A methionine sits in the middle of the site considered here, on a helix of a RidA family protein from Cytophagales. Around it lie two lysines, a serine and an asparagine, with an acidic loop to one side. The binder is a nanobody of 112 residues.

Target sequence: MKPITLIIFLACLYGSAEAQIKKEYVNPGPGYTHAVVVTSGKTKTIYISGQVGEGEDLETQIRSSFMNLKKQLSDAGAQFSDVVKMNTYIVRYKESDLDIFRSVRKEILGEKDMPANTLVGVYSLYKDEYLVEMEAVAVINTK

Starting nanobody: EVQLVESGGGLVQAGGSLRLSCVASGIILSGRMMAWYRQPPGNERDWVATILDDVGAYADSVKGRFTVSRDNAKNTLYLQMNSLEPEDTATYYCWDIKDNIWGQGTLVTVSS

Structure prediction before any mutation:
């Protein structure tokens, strides 16, 4: 193998690595993945599937849903401060639910650097017992 | 049959520490979301902390002072309570959120 061939091969490896899209599937489930991590260059974008919560009332389910979200972020190498977008879906939303949601969110996330947020009401989620579902997108640097 | 048994409560002076335990039987704690609640005398149960695997969250009133943890080998949930204040006086309960099962509680009294 000539020295020129080796130099070209090394240059191609370094040059092409920045253009690659890599997907990692964290905590796969039946018909979905809890977190899909997309690496492009020095950036990882983490898409978190909607997280429902357990409990008998809305406040408990919101806290449970946030805990599930925190777990999926952690398993994907991220934390709440890395979240840039959240979507929250509350079954039969009423205005008084906003205070409950904001109170629990403050307890879990604090008040600094809030992500872009959407909160909307829906008729139902995939099971009647679920009152809330939250999905998120996080962005981190590669190490 | 699922059972949760709290222990480790007692009388402690303000500024002191206690470690509560919740031993589970009939379920495996690994992968299960568990919570600590407390009921001050004459009041309703208040959320204290929730744990799922290695991630925890805390009520504002206990952040920085309390730590929830688990030992999966002992199937036991813990609540480490530091810098205790008289306002922490309550019966403390562990809760299996999924099955809606509560322990019997352990009383913590913090004296000034």
């Amino acid at each position: 193998m000539k020295p020129i061939t080796l130099i070209i091969f090394l240059a191609c490896l370094y040059g092409s690595a920045e253009a690659q899209i890599k997907k990692e599937y964290v905590n796969p489930g039946p018909g979905y993945t809890h977190a899909v991590v997309v690496t492009s260059g020095k950036t990882k974008t983490i898409y978190i599937s909607g997280q429902v919560g357990e409990g008998e009332d809305l406040e408990t389910q919101i806290r449970s849903s946030f805990m599930n979200l925190k777990k999926q972020l952690s398993d994907a190498g991220a934390q709440f401060s890395d979240v840039v977008k959240m979507n929250t879906y509350i079954v039969r939303y009423k205005e008084s639910d906003l205070d409950i949601f904001r109170s629990v969110r403050k307890e879990i996330l604090g008040e600094k650097d809030m992500p872009a947020n959407t909160l909307v009401g829906v008729y139902s989620l995939y099971k009647d017992e679920y009152l809330v579902e939250m999905e998120a997108v996080a962005v981190i640097n590669t190490k | 049959e699922v059972q949760l048994v709290e222990s480790g409560g007692g009388l402690v002076q303000a500024g002191g520490s206690l470690r509560l335990s919740c031993v589970a039987s009939g379920i495996i704690l690994s992968g299960r979301m568990m919570a600590w609640y407390r009921q001050p005398p004459g009041n309703e149960r208040d959320w204290v902390a929730t744990i799922l695997d290695d991630v925890g969250a805390y009520a504002d009133s206990v952040k920085g002072r309390f730590t929830v943890s688990r030992d999966n080998a002992k199937n036991t949930l813990y609540l480490q309570m530091n810098s205790l204040e008289p306002e922490d006086t309550a019966t403390y309960y562990c809760w299996d959120i999924k099955d809606n099962i509560w322990g019997q509680g352990t009383l913590v009294t913090v004296s000034s």

Every structure and outcome below is a computed prediction, and none comes from an experiment. Residues are numbered sequentially along each chain, without an antibody numbering scheme.

At the start, the nanobody's CDR1 and CDR2 loops cover the target's Met67, and CDR2 also meets Lys70 and Lys71. CDR3 reaches the target's Glu54, Glu56 and Thr60. Each variant is built on the best design so far, called the reference, and compared with it.

## Ala57Gly and Tyr58Gln

Is the Ala57Gly, Tyr58Gln variant predicted to be a poorer binder than the reference? Yes, much poorer, and it has no reliable placement on the target. In CDR2, Ala57 rests against the target's Met67, while Tyr58 only grazes its Glu107. Glycine removes a methyl group and loosens the backbone, and glutamine replaces an aromatic ring. Either could be responsible.

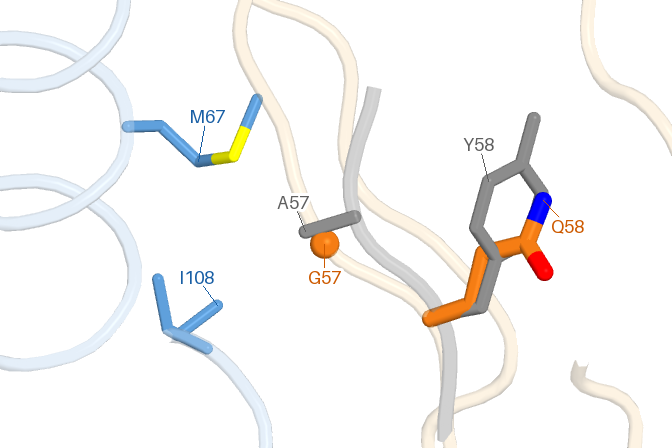
Ala57Gly and Tyr58Gln overlaid on the earlier pose, with old side chains gray, new ones orange, and the target's Met67 and Ile108 blue. Each close-up shows one of several predicted models, with close polar atoms joined by dashes; only those that persist from model to model count as bonds in the text.

## Asp53Asn

Does Asp53Asn improve the predicted fit to the target? No, it worsens sharply, leaving the binding position uncertain. Asp53 in CDR2 forms a salt bridge with the target's Lys71. Asparagine has nearly the same shape but no charge, which suggests that the charge matters.

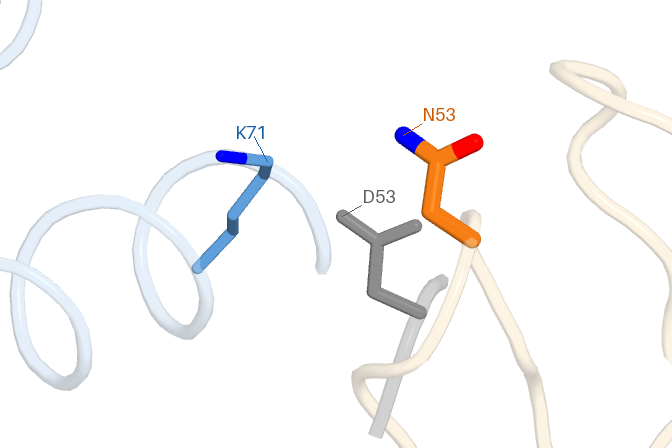
Asp53Asn beside the target's Lys71.

## Thr50Trp

After Thr50Trp, is the nanobody expected to attach better? No, far less well, with no convincing complex. Thr50 in CDR2 lies against the target's Met67. Tryptophan can pair well with methionine, but its double ring probably needs more room than this spot offers.

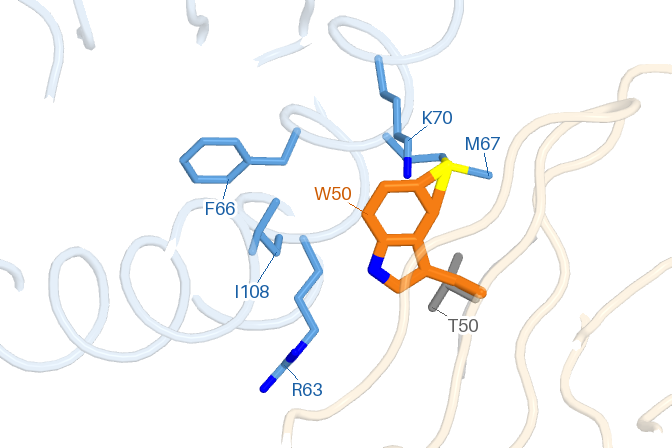
Thr50Trp with the target's Arg63, Phe66, Met67, Lys70 and Ile108.

## Ala57Phe

Would the Ala57Phe variant bind less well in the prediction? Yes, by a wide margin, and its orientation is unresolved. Alanine already reaches the target's Met67 with a single methyl group, so a phenyl ring may crowd the surfaces apart.

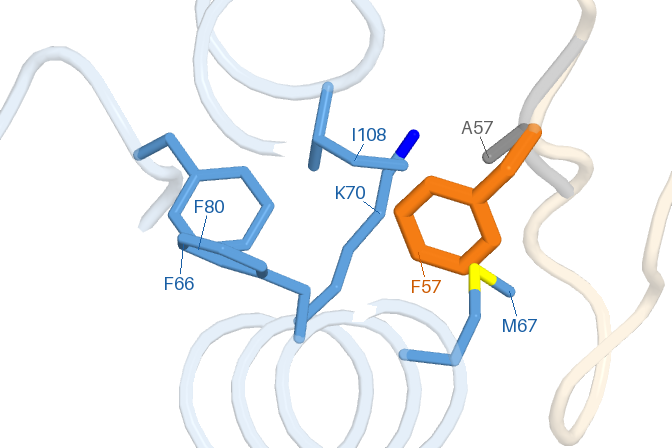
Ala57Phe overlaid on the earlier pose, near the target's Phe66, Met67, Lys70 and Ile108.

## Leu52Tyr and Lys98Tyr

True or false: Leu52Tyr with Lys98Tyr strengthens predicted binding. False; it becomes much weaker, and no dependable arrangement emerges. Leu52 in CDR2 touches the target's Met67, Asn68 and Lys71, and Lys98 in CDR3 touches its Glu54. One tyrosine puts a rigid ring against the helix, and the other removes a positive charge beside an acid. Their effects cannot be separated.

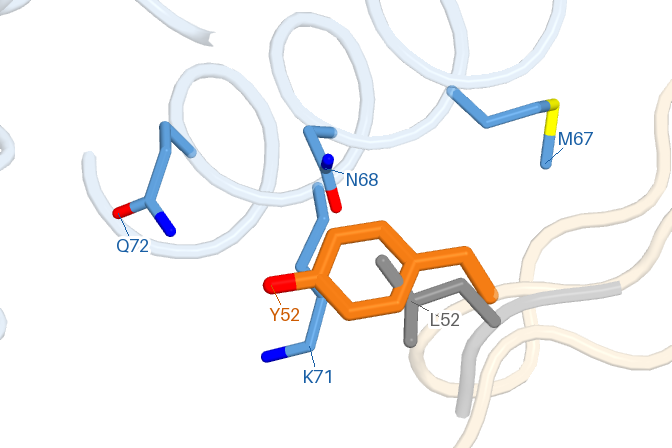
Leu52Tyr overlaid on the earlier pose, with the target's Met67, Asn68 and Lys71.

## Met33Tyr and Gly56Gln

Is the Met33Tyr, Gly56Gln variant a poorer binder as modelled? Yes, far poorer, without a trustworthy position on the target. Met33 in CDR1 lies against the target's Ser64 and Met67, and the backbone of Gly56 in CDR2 hydrogen-bonds to its Lys70. Tyrosine may be too bulky to replace a flexible methionine, although the new glutamine could also be the cause.

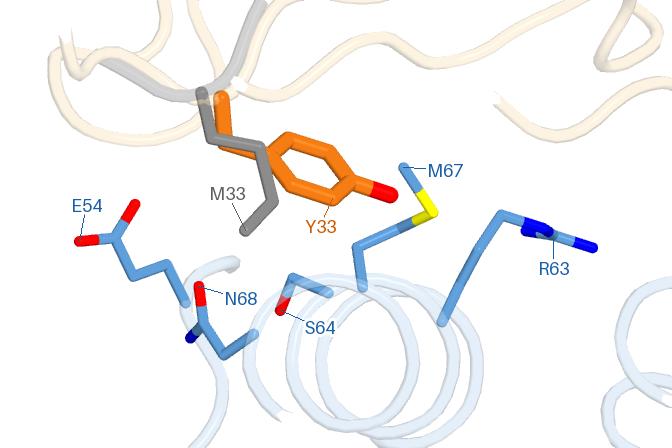
Met33Tyr among the target's Arg63, Ser64, Met67 and Asn68.

## Met33Val and Asn100Tyr

Do Met33Val and Asn100Tyr improve the computed interface? No, it deteriorates badly, and the docking becomes doubtful. Valine may be too short to reach the target's Ser64 and Met67 as methionine does. Meanwhile, tyrosine replaces the CDR3 asparagine that hydrogen-bonds to the target's Glu56. Both are plausible losses.

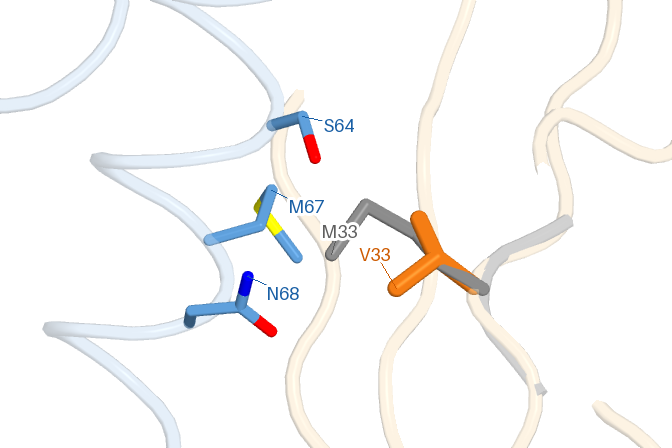
Met33Val overlaid on the earlier pose, facing the target's Ser64, Met67 and Asn68.

## Leu52Thr

With Leu52Thr, is the nanobody predicted to attach better? No, much less well, and it finds no clear seat. Threonine is shorter and more polar than leucine, and probably cannot cover the target's Met67 and the hydrocarbon stem of Lys71 in the same way.

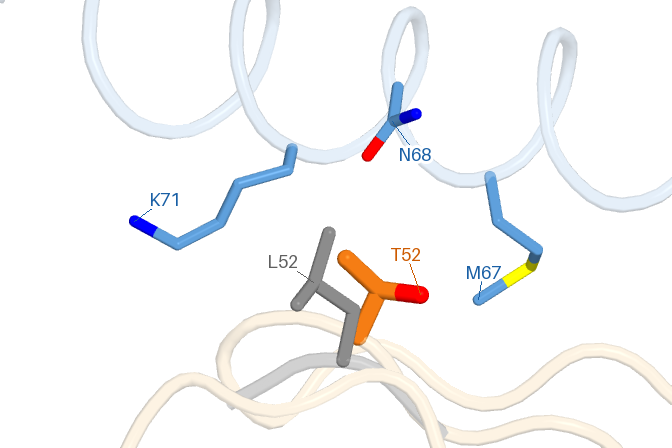
Leu52Thr overlaid on the earlier pose, with the target's Met67, Asn68 and Lys71.

## Ile97Arg

Would the Ile97Arg variant be expected to bind less well? Yes, far less well, with no credible binding geometry. Ile97 in CDR3 leans on the target's Glu54. Arginine offers an opposite charge, but the snug fit of a branched, nonpolar side chain may count for more here.

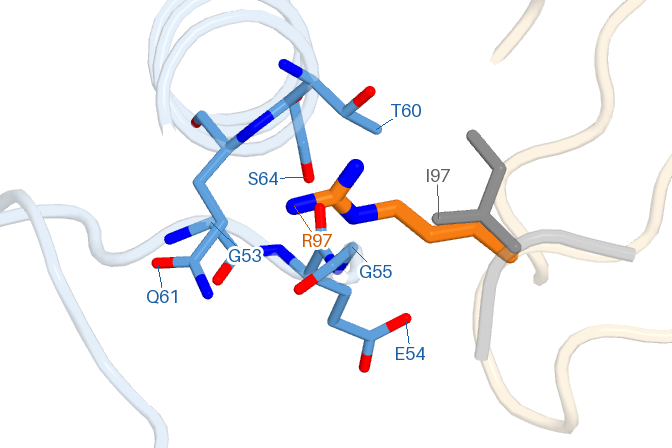
Ile97Arg overlaid on the earlier pose, near the target's Glu54, Gly55, Thr60 and Ser64.

## Lys98Arg

True or false: Lys98Arg strengthens modelled binding. False; it weakens greatly, and the complex is no longer well defined. Arginine keeps the positive charge next to the target's Glu54, changing mainly the size and shape of the tip. The lysine's contact does not explain so large an effect.

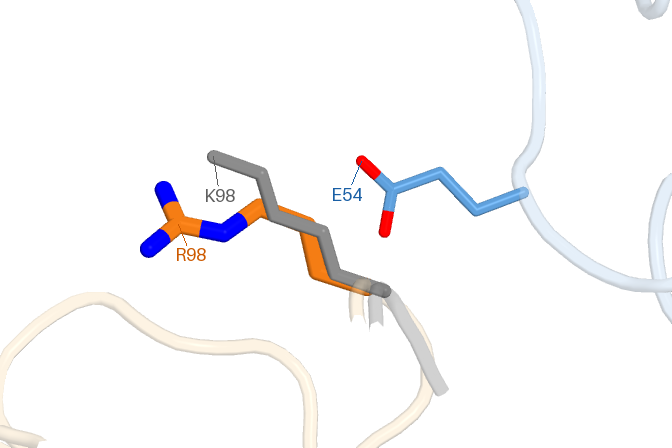
Lys98Arg overlaid on the earlier pose, beside the target's Glu54.

## Ile97Thr

Is the Ile97Thr variant a poorer binder by prediction? Yes, much poorer, and its placement is unreliable. Threonine keeps isoleucine's branching but offers less nonpolar surface to the target's Glu54. Together with the arginine result, this suggests that position 97 prefers a hydrophobic side chain, even beside an acidic loop.

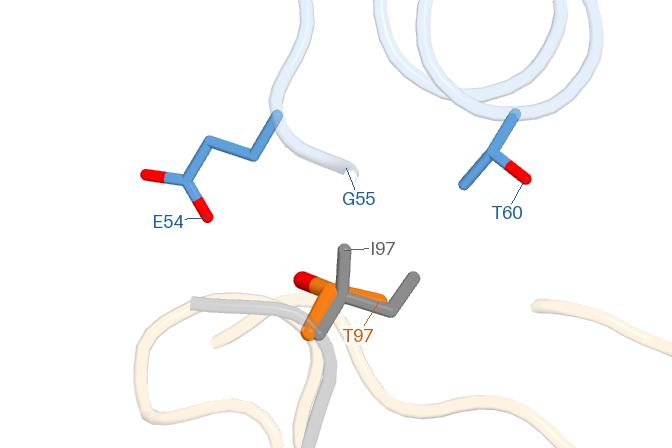
Ile97Thr overlaid on the earlier pose, with the target's Glu54, Gly55 and Thr60.

## Met33Gln and Ile51Val

Do Met33Gln and Ile51Val improve the predicted fit? Yes, it improves. Gln33 keeps methionine's contacts with the target's Ser64 and Met67. Its amide adds hydrogen bonds to the side chain and backbone of Ser64 and to Asn68, so an unbranched side chain of similar length now serves both the polar and nonpolar parts of the helix.

Val51 in CDR2 only brushes the target's Met67, as isoleucine did. That makes glutamine the likelier contributor, but neither mutation is tested alone. The nanobody's Asp54 also ends up near the target's Asp75, a potentially repulsive pairing. Both mutations carry forward into the new reference.

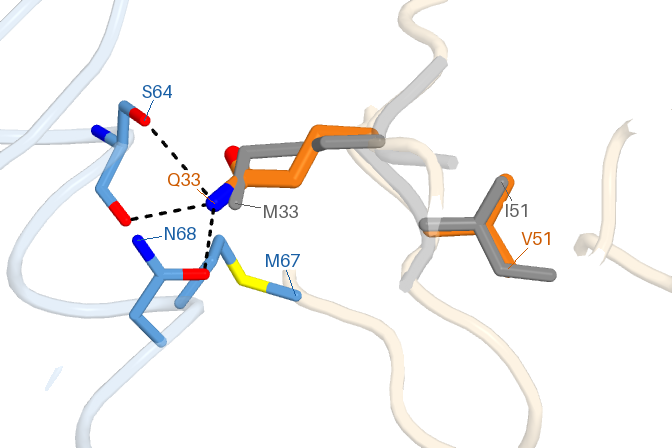
Met33Gln and Ile51Val with the target's Ser64, Met67 and Asn68.

## Asn100Trp

After Asn100Trp, is attachment expected to be better? No, it is far worse, with no settled pose. In the reference, Asn100 both touches and hydrogen-bonds to the target's Glu56. Tryptophan can donate a hydrogen bond too, but its large ring probably cannot reproduce the geometry of a small amide.

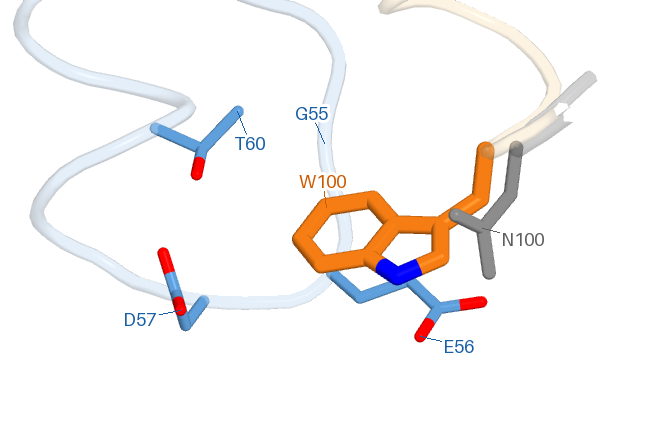
Asn100Trp overlaid on the earlier pose, near the target's Gly55, Glu56, Asp57 and Thr60.

## Thr50Ile and Leu52Gln

Would the Thr50Ile, Leu52Gln variant bind less well as modelled? Yes, less well. Ile50 keeps the contact with the target's Met67 and adds one with Arg63. Gln52, however, only skims Met67 and Asn68, whereas leucine sits firmly against Met67 and Lys71.

Elsewhere, the nanobody's Ala57 loses contact with Met67, and its Asp60 meets the like-charged Glu107 of the target. Its Asp54 moves away from the target's Asp75 but also loses a salt bridge that it makes with Lys71 in the reference. CDR2 seems to sit differently, though neither mutation can be singled out.

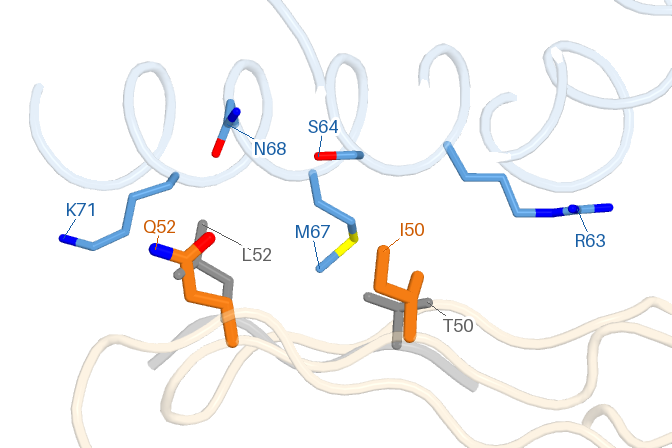
Thr50Ile and Leu52Gln with the target's Arg63, Met67, Asn68 and Lys71.

## Ala57Ser

True or false: Ala57Ser strengthens computed binding. False; it falls steeply, and the nanobody's position is in doubt. Serine adds just a hydroxyl group, but places it by the target's nonpolar Met67. Considering glycine and phenylalanine as well, position 57 appears to need a side chain that is both small and nonpolar.

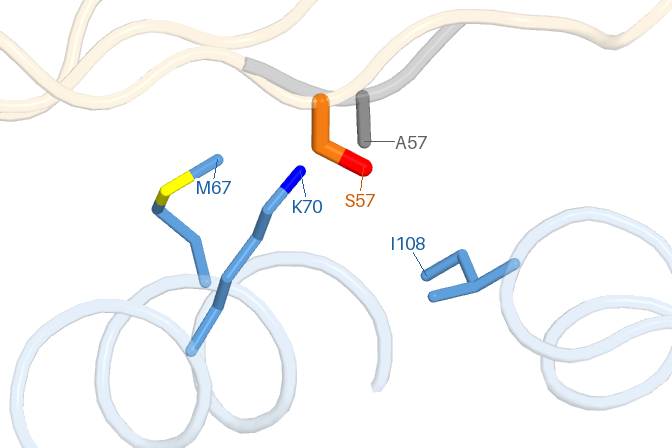
Ala57Ser near the target's Met67, Lys70 and Ile108.

## Asp53Asn and Gly56Pro

Is the Asp53Asn, Gly56Pro variant predicted to be a poorer binder? Yes, far poorer, with no believable complex. Asp53 touches the target's Lys71 in this reference, though without a salt bridge, and asparagine has already fared badly on its own. Proline restricts the backbone that hydrogen-bonds to the target's Lys70, but its share of the loss is unknown.

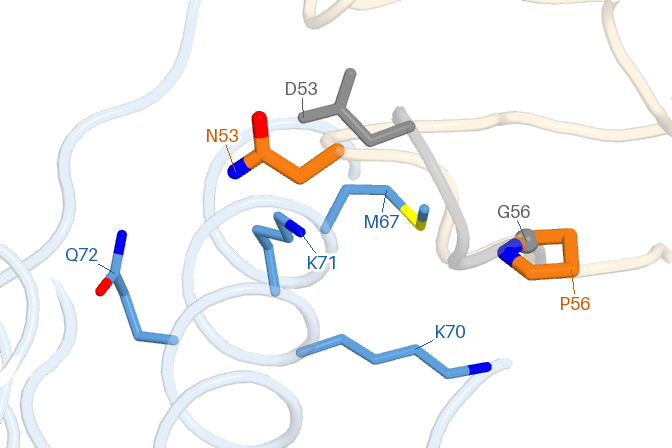
Asp53Asn and Gly56Pro overlaid on the earlier pose, with the target's Met67, Lys70 and Lys71.

## Gly56Thr

Does Gly56Thr improve the modelled interface? Yes, predicted binding improves. Thr56 keeps the backbone hydrogen bond to the target's Lys70 and makes no new contact itself, while the nanobody's Asp54 gains a hydrogen bond to the target's Ser74. Threonine may steady CDR2 in a helpful shape, though the contacts alone do not establish that. The mutation joins the reference.

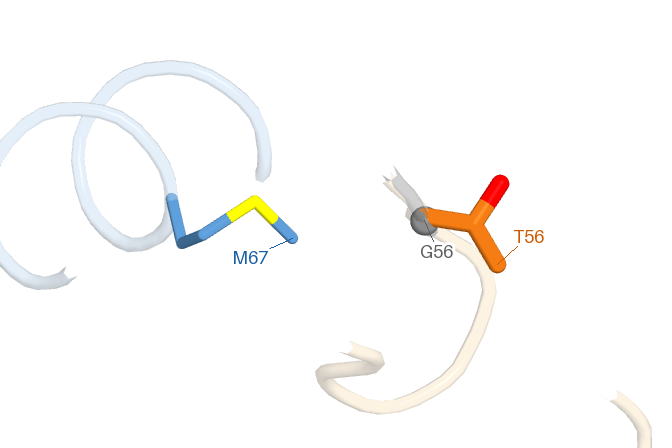
Gly56Thr near the target's Met67.

## Leu52Pro and Asp53Ser

With Leu52Pro and Asp53Ser, is the nanobody expected to attach better? No, much less well, and where it would sit is unclear. Proline removes the leucine that covers the target's Met67 and Lys71 and may distort CDR2. Serine removes Asp53's salt bridge with Lys71, present again in this reference. Either loss could be enough.

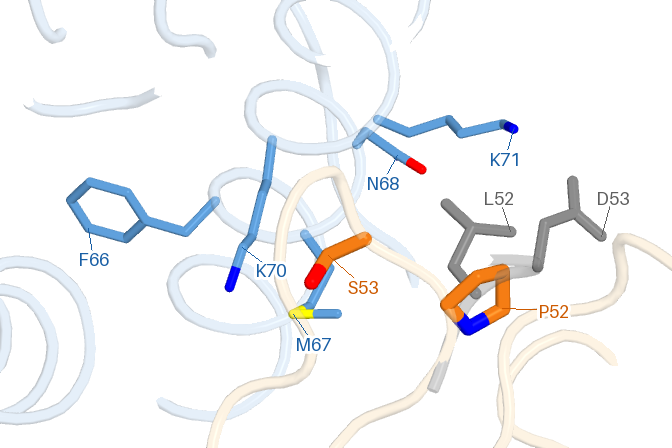
Leu52Pro and Asp53Ser overlaid on the earlier pose, with the target's Met67, Asn68, Lys70 and Lys71.

## What the predictions favor

The best design carries Met33Gln, Ile51Val and Gly56Thr. It is predicted to bind far better than the starting nanobody, and its interface is modelled with confidence.

Final nanobody: EVQLVESGGGLVQAGGSLRLSCVASGIILSGRQMAWYRQPPGNERDWVATVLDDVTAYADSVKGRFTVSRDNAKNTLYLQMNSLEPEDTATYYCWDIKDNIWGQGTLVTVSS

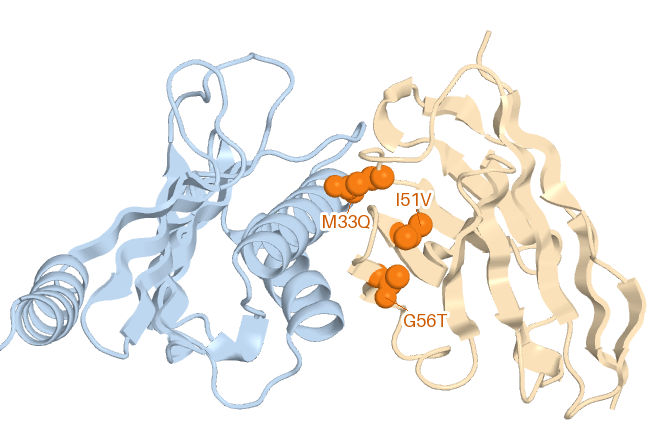
The whole final complex, with the target pale blue, the nanobody pale orange, and side chains that differ from the start as orange spheres.

The predictions favor a close fit around the target's Met67, using modest side chains: threonine at nanobody position 50, leucine at 52 and alanine at 57. At 33 they favor glutamine, which joins that cluster while hydrogen-bonding to the target's Ser64 and Asn68, although it is only tested alongside Val51.

Further along the helix, the target's Lys71 pairs with the nanobody's Asp53 and Asp54. Position 56 supplies a backbone hydrogen bond to the target's Lys70 and does better with threonine than glycine. At the acidic loop, the favored CDR3 keeps hydrophobic Ile97 against the target's Glu54 and the small amide of Asn100 on Glu56. Lys98 is also best retained, despite making no clear contact in the final model.

The nanobody's Trp47, Val55, Lys63 and Trp95 complete the interface but are never varied. The changes to avoid, by these predictions, are new aromatic rings at the positions tried, polar replacements for Leu52, Ala57 or Ile97, and removal of the charge on Asp53.